# Mutating a nanobody against a Chryseobacterium phage envelope protein

The target was a phage envelope protein from the Chryseobacterium group, possibly just one domain of it.

Target sequence: MKFTSEQIHEAQTESGNIFPVLIRQLKLLGVVNFITFVTDGHTDYFDDEKESITSEATHDLLISENTNAEKFLERLKLHQNGGTNFQTFCQDCAENGIDCWIVDLQKMTCTYYDKSGKEILVEKIPTVPL

Starting nanobody: QVKLQESGGGLVQPGESLTLSCAVSVRVSSILRSGWYRQAPGKQREMVASIYLGGNTRYLDSVKGRFTVSRDNTKNTVKLQMNSLKPEDTAIYYCNALVLEDDSLSHYWGQGTQVTVSS

The site was a set of strands carrying hydrophobic residues such as Ile35, Phe37, Phe46, Ile102 and Tyr113, bordered by loops with charged ones such as Asp40, Asp60 and Lys115. Numbering runs sequentially along each chain, not by an antibody scheme.

All structures and binding outcomes here were computed, and none was measured experimentally. Each round mutated the current lead, meaning the best design so far, and was compared with it.

## Round 1: R33P

The predicted verdict on R33P was a loss. In CDR1, Arg33 had formed a salt bridge with the target's Asp99, whereas proline only leaned on the target's Phe37. That nonpolar contact apparently could not replace the charge pair.

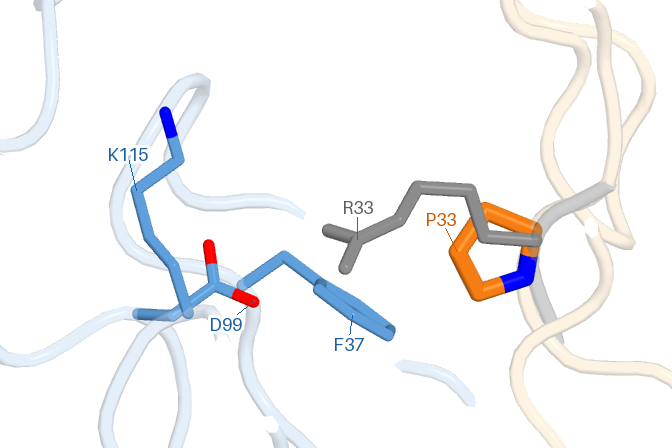
R33P beside target Phe37, Asp99 and Lys115, with the old side chain gray, the new one orange and target residues blue. Dashes in these pictures mark polar contacts in a single prediction; only those that persist from model to model count as bonds in the text.

## Round 2: N56H

The call for N56H was that predicted binding went down. Asn56 in CDR2 had hydrogen-bonded to the target's Asp40. Histidine instead met the target's Ala57 and bonded to its backbone, so the small amide's link to the carboxylate was probably the more useful one.

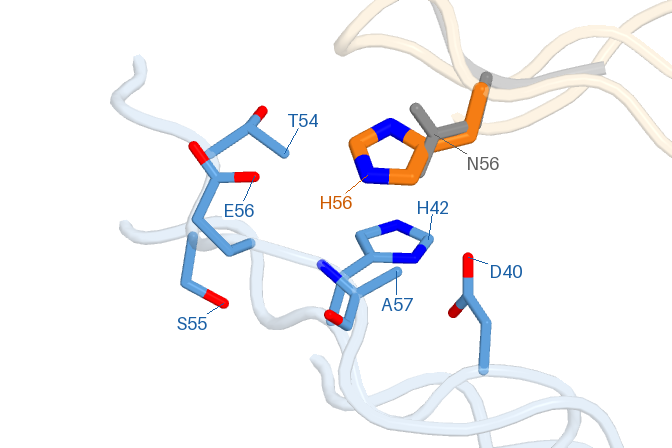
N56H with target Asp40, His42 and Ala57.

## Round 3: L98F

With L98F, the binder underperformed the current lead in the prediction. Leu98 in CDR3 had rested against the target's Phe37. Phenylalanine kept that contact and also reached target Gly117, so the contacts alone did not explain the loss.

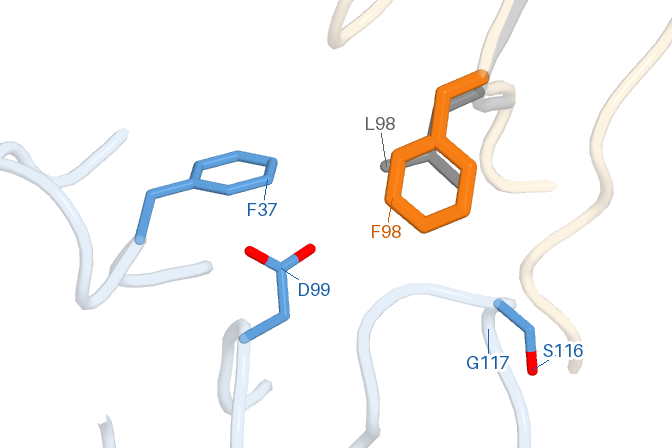
L98F with target Phe37 and Gly117.

## Round 4: L105F

Against the current lead, L105F sharply lowered predicted affinity. Leu105 in CDR3 had sat against the target's Tyr113, but the mutant could not be placed on the target with confidence. A rigid aromatic ring may have been too bulky here.

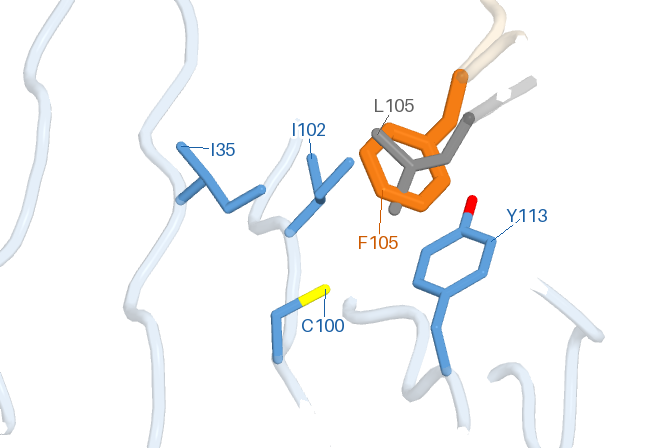
L105F with target Ile35, Ile102 and Tyr113.

## Round 5: Y52F/G54V

With Y52F/G54V applied in CDR2, the modelled grip on the target weakened greatly. Phe52 kept the tyrosine's contacts with target Phe37 and His42, while Val54 pressed against target Thr54, which glycine had only grazed. Either the missing hydroxyl or the added bulk could have been responsible.

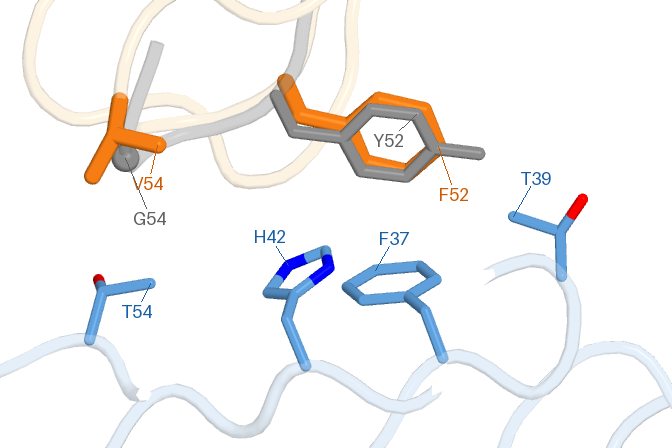
Y52F/G54V with target Phe37, His42 and Thr54.

## Round 6: L53F

L53F came out as a large predicted loss. Leu53 in CDR2 had nestled against the target's Asp44 and Phe46, and phenylalanine left no reliable binding arrangement. That spot probably suited leucine's shape better than a flat ring.

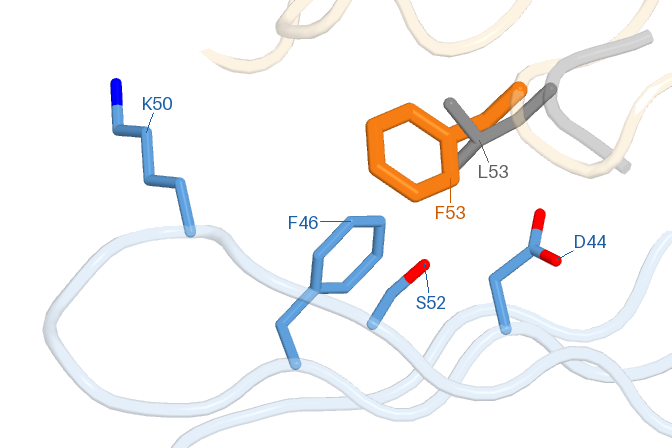
L53F with target Asp44 and Phe46.

## Round 7: G54A

For G54A, computed binding was down. Alanine turned the binder's glancing touch on target Thr54 into a fuller contact, as valine had. Even a methyl group was unwelcome, suggesting that the loop needed glycine's small size or backbone freedom, and that Val54 had contributed to the loss in round 5.

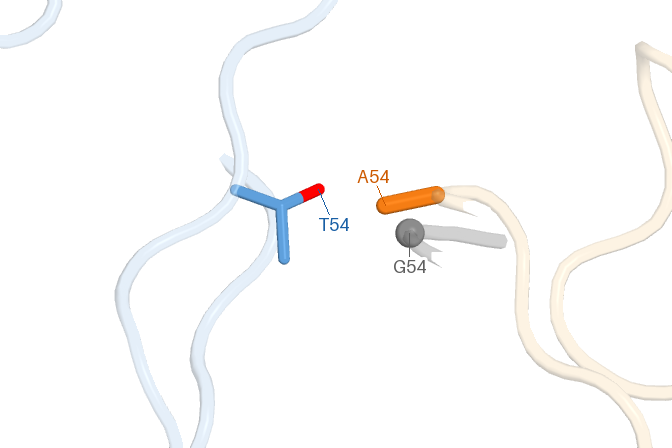
G54A with target Thr54.

## Round 8: L105V

The L105V binder was predicted to fall short of the current lead. Valine kept leucine's contact with target Tyr113, added a backbone hydrogen bond to it and reached target Ile102. The binder's Leu100 moved from Ile102 to the target's Ile35 and Phe46. These richer contacts gave no clear reason for the loss.

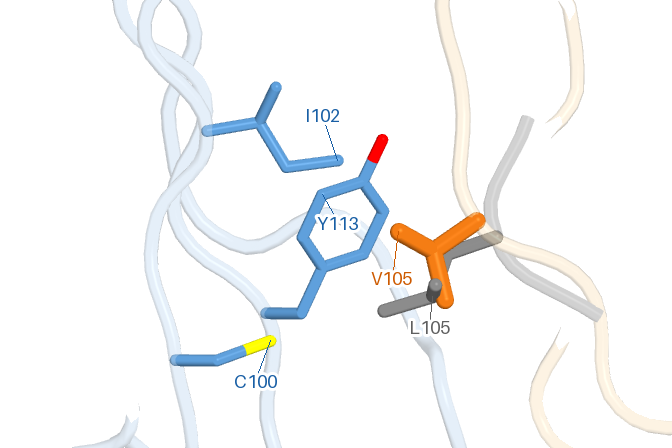
L105V with target Ile102 and Tyr113.

## Round 9: R58Y

Relative to the current lead, R58Y cut expected affinity steeply. Arg58 in CDR2 had lain against and hydrogen-bonded to target Thr39, and formed a salt bridge with target Asp60. Tyrosine merely brushed the target's Thr39 and Leu62, and the binder's Leu100 lost target Ile102. Giving up both polar links with no new one probably did the damage.

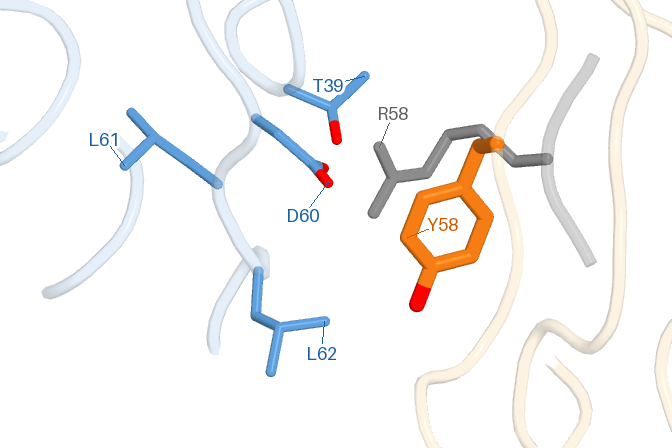
R58Y with target Thr39, Asp60 and Leu62.

## Round 10: L53H/L98F

Applying L53H/L98F made the modelled association much weaker. His53 kept target Phe46 but traded Asp44 for hydrogen bonds to the target's Ser52 and Lys50 backbone. Phe98 touched target Phe37, Cys100 and Gly117, while the binder's Leu32 lost target Ile35 and Phe37. L98F alone had cost less, so His53 probably added to the penalty.

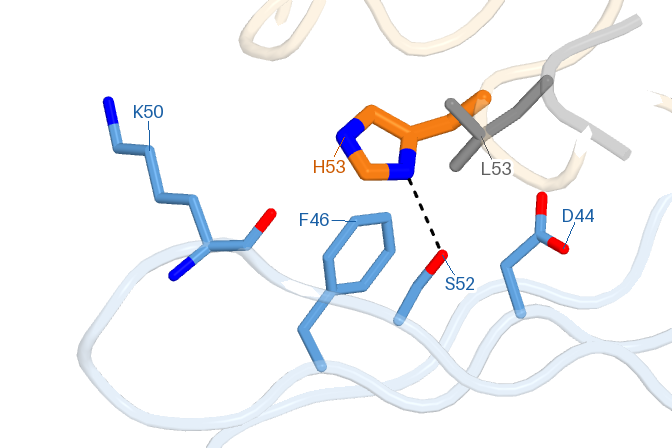
L53H with target Asp44, Phe46, Lys50 and Ser52.

## Round 11: H107Q

The predicted verdict on H107Q was a gain. His107 in CDR3 had touched target Ser116 and hydrogen-bonded to the backbone of target Lys115. Glutamine kept only the Ser116 contact, and the binder's Leu100 lost target Ile102. The contacts did not account for the gain, though a flexible amide may fit this polar loop more easily. This design became the current lead.

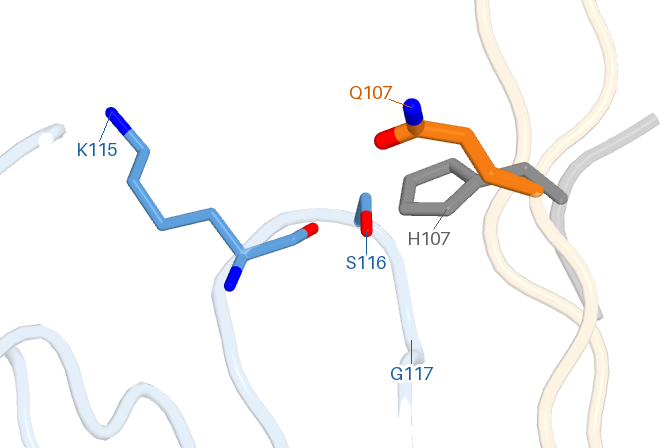
H107Q with target Lys115 and Ser116.

## Round 12: Y52M/L53W

The call for Y52M/L53W was a steep drop in predicted binding. Tyr52 and Leu53 had together covered the target's Phe37, His42, Asp44 and Phe46, and without them no trustworthy complex emerged. Tryptophan fitted the pattern of rings faring badly at position 53, but its effect could not be separated from methionine's.

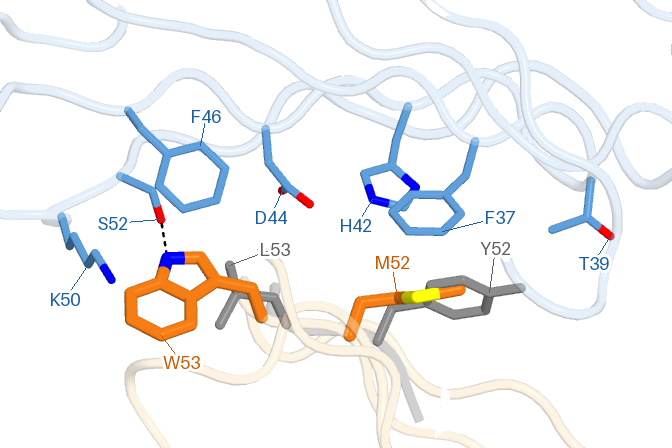
Y52M/L53W with target Phe37, His42, Asp44 and Phe46.

## Round 13: R58H/L105P

With R58H/L105P, the binder outperformed the current lead in the prediction. His58 gave up arginine's salt bridge to target Asp60 and hydrogen bond to target Thr39, but stayed against Thr39 and bonded to target Asp40. Unlike tyrosine, it had found a new polar partner.

In the current lead, Leu105 touched target Ile102 and Tyr113. Proline kept both and added target Gly117, perhaps also stiffening CDR3. The binder's Leu100 gained target Ile35, while its Asp103 lost a salt bridge to target Lys107. Neither mutation was tested alone, so the credit belonged to the pair. Both were carried forward with H107Q.

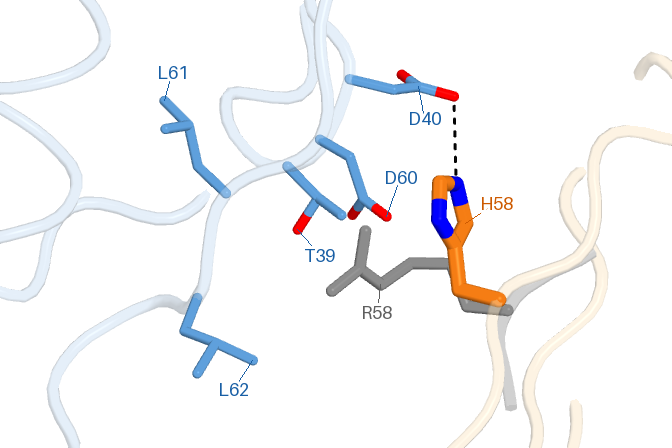
R58H with target Thr39, Asp40 and Asp60.

## Round 14: Y52I

Measured against the current lead in the model, Y52I greatly lowered affinity. Isoleucine kept target His42 but lost the tyrosine's contact with target Phe37. The binder also lost its Asn56 bond to target Asp40, its Pro105 contact with target Gly117, and a bond the lead's Arg33 made to the target's Lys115 backbone. A branched side chain probably could not span the surface that tyrosine covered.

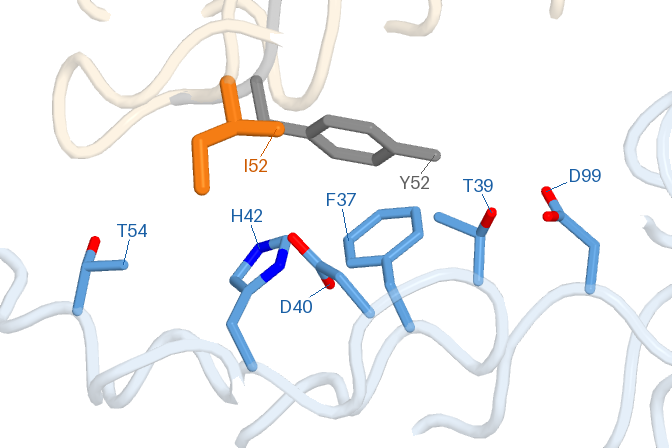
Y52I with target Phe37, Asp40 and His42.

## Round 15: R33F

With R33F applied, the predicted hold on the target weakened greatly. Arg33 had engaged both target Asp99 and the target's Lys115 backbone. Phenylalanine, like proline earlier, reached only target Phe37, and the binder's Pro105 lost target Gly117. Both results suggested that this position needed a long, positively charged hydrogen-bond donor.

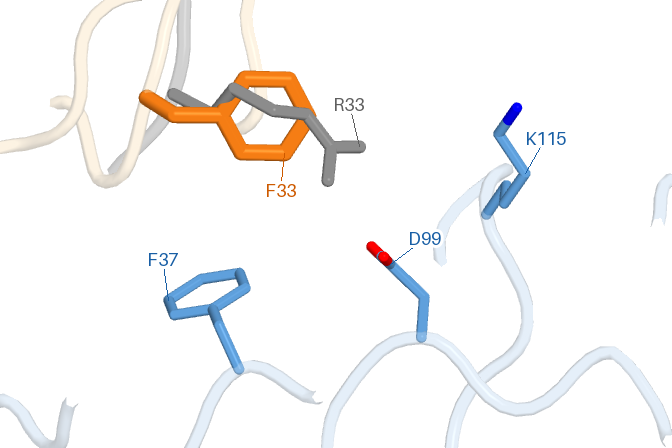
R33F with target Phe37, Asp99 and Lys115.

## Round 16: L98R

L98R registered as a large predicted loss. Arginine abandoned leucine's contact with target Phe37 for a salt bridge to target Asp99 and bonds to the target's Asp114 and Lys115 backbone. Meanwhile the binder's Arg33 lost its Lys115 bond, Leu100 lost target Ile35 and Pro105 lost target Gly117. The new arginine seemingly competed with Arg33 while sacrificing hydrophobic contact.

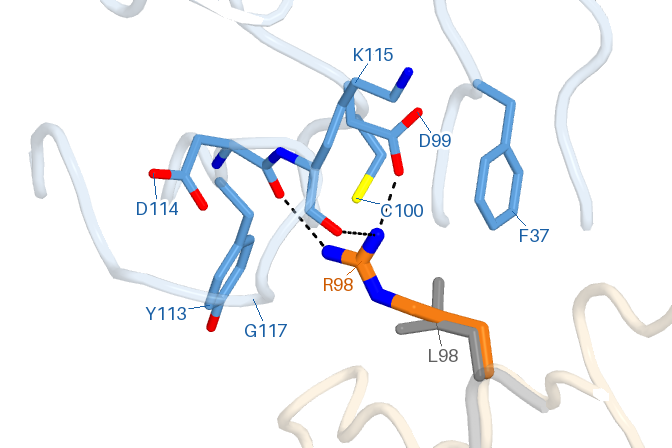
L98R with target Phe37, Asp99, Asp114 and Lys115.

## The final design: R58H/L105P/H107Q

The best design overall came from round 13. It was predicted to bind far better than the starting nanobody, with a confidently modelled interface.

Final sequence: QVKLQESGGGLVQPGESLTLSCAVSVRVSSILRSGWYRQAPGKQREMVASIYLGGNTHYLDSVKGRFTVSRDNTKNTVKLQMNSLKPEDTAIYYCNALVLEDDSPSQYWGQGTQVTVSS

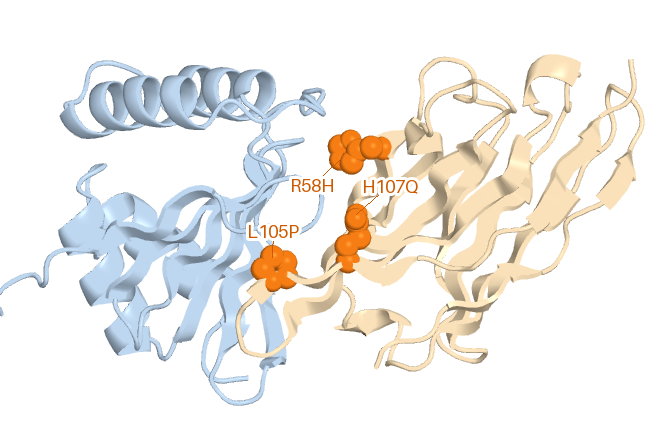
The final complex, with the target pale blue, the binder pale orange and side chains that differ from the start as orange spheres.

## What this target wants from a binder

The predictions favored a closely fitted hydrophobic center. The binder's Leu32, Tyr52 and Leu98 covered target Phe37, Leu53 met target Phe46, and Leu100 met target Ile35. Positions 32 and 100 were never varied, but every design that replaced Tyr52, Leu53, Gly54 or Leu98 fared worse.

Around that center, the models favored the binder's Arg33 for target Asp99, its Asn56 for target Asp40, and glutamine at 107 beside target Ser116. They also favored, as a pair, a hydrogen-bonding His58 near target Asp40 and a compact Pro105 against target Ile102 and Tyr113. One possible weakness remained, with the binder's Asp103 close to the like-charged target Asp104.

The predictions argued against aromatic rings at binder positions 33, 53, 98 and 105, tyrosine at 58, added bulk at 54 and a second arginine aimed at target Asp99. Extra contacts alone were a poor guide, since several mutations added them and still lowered predicted binding.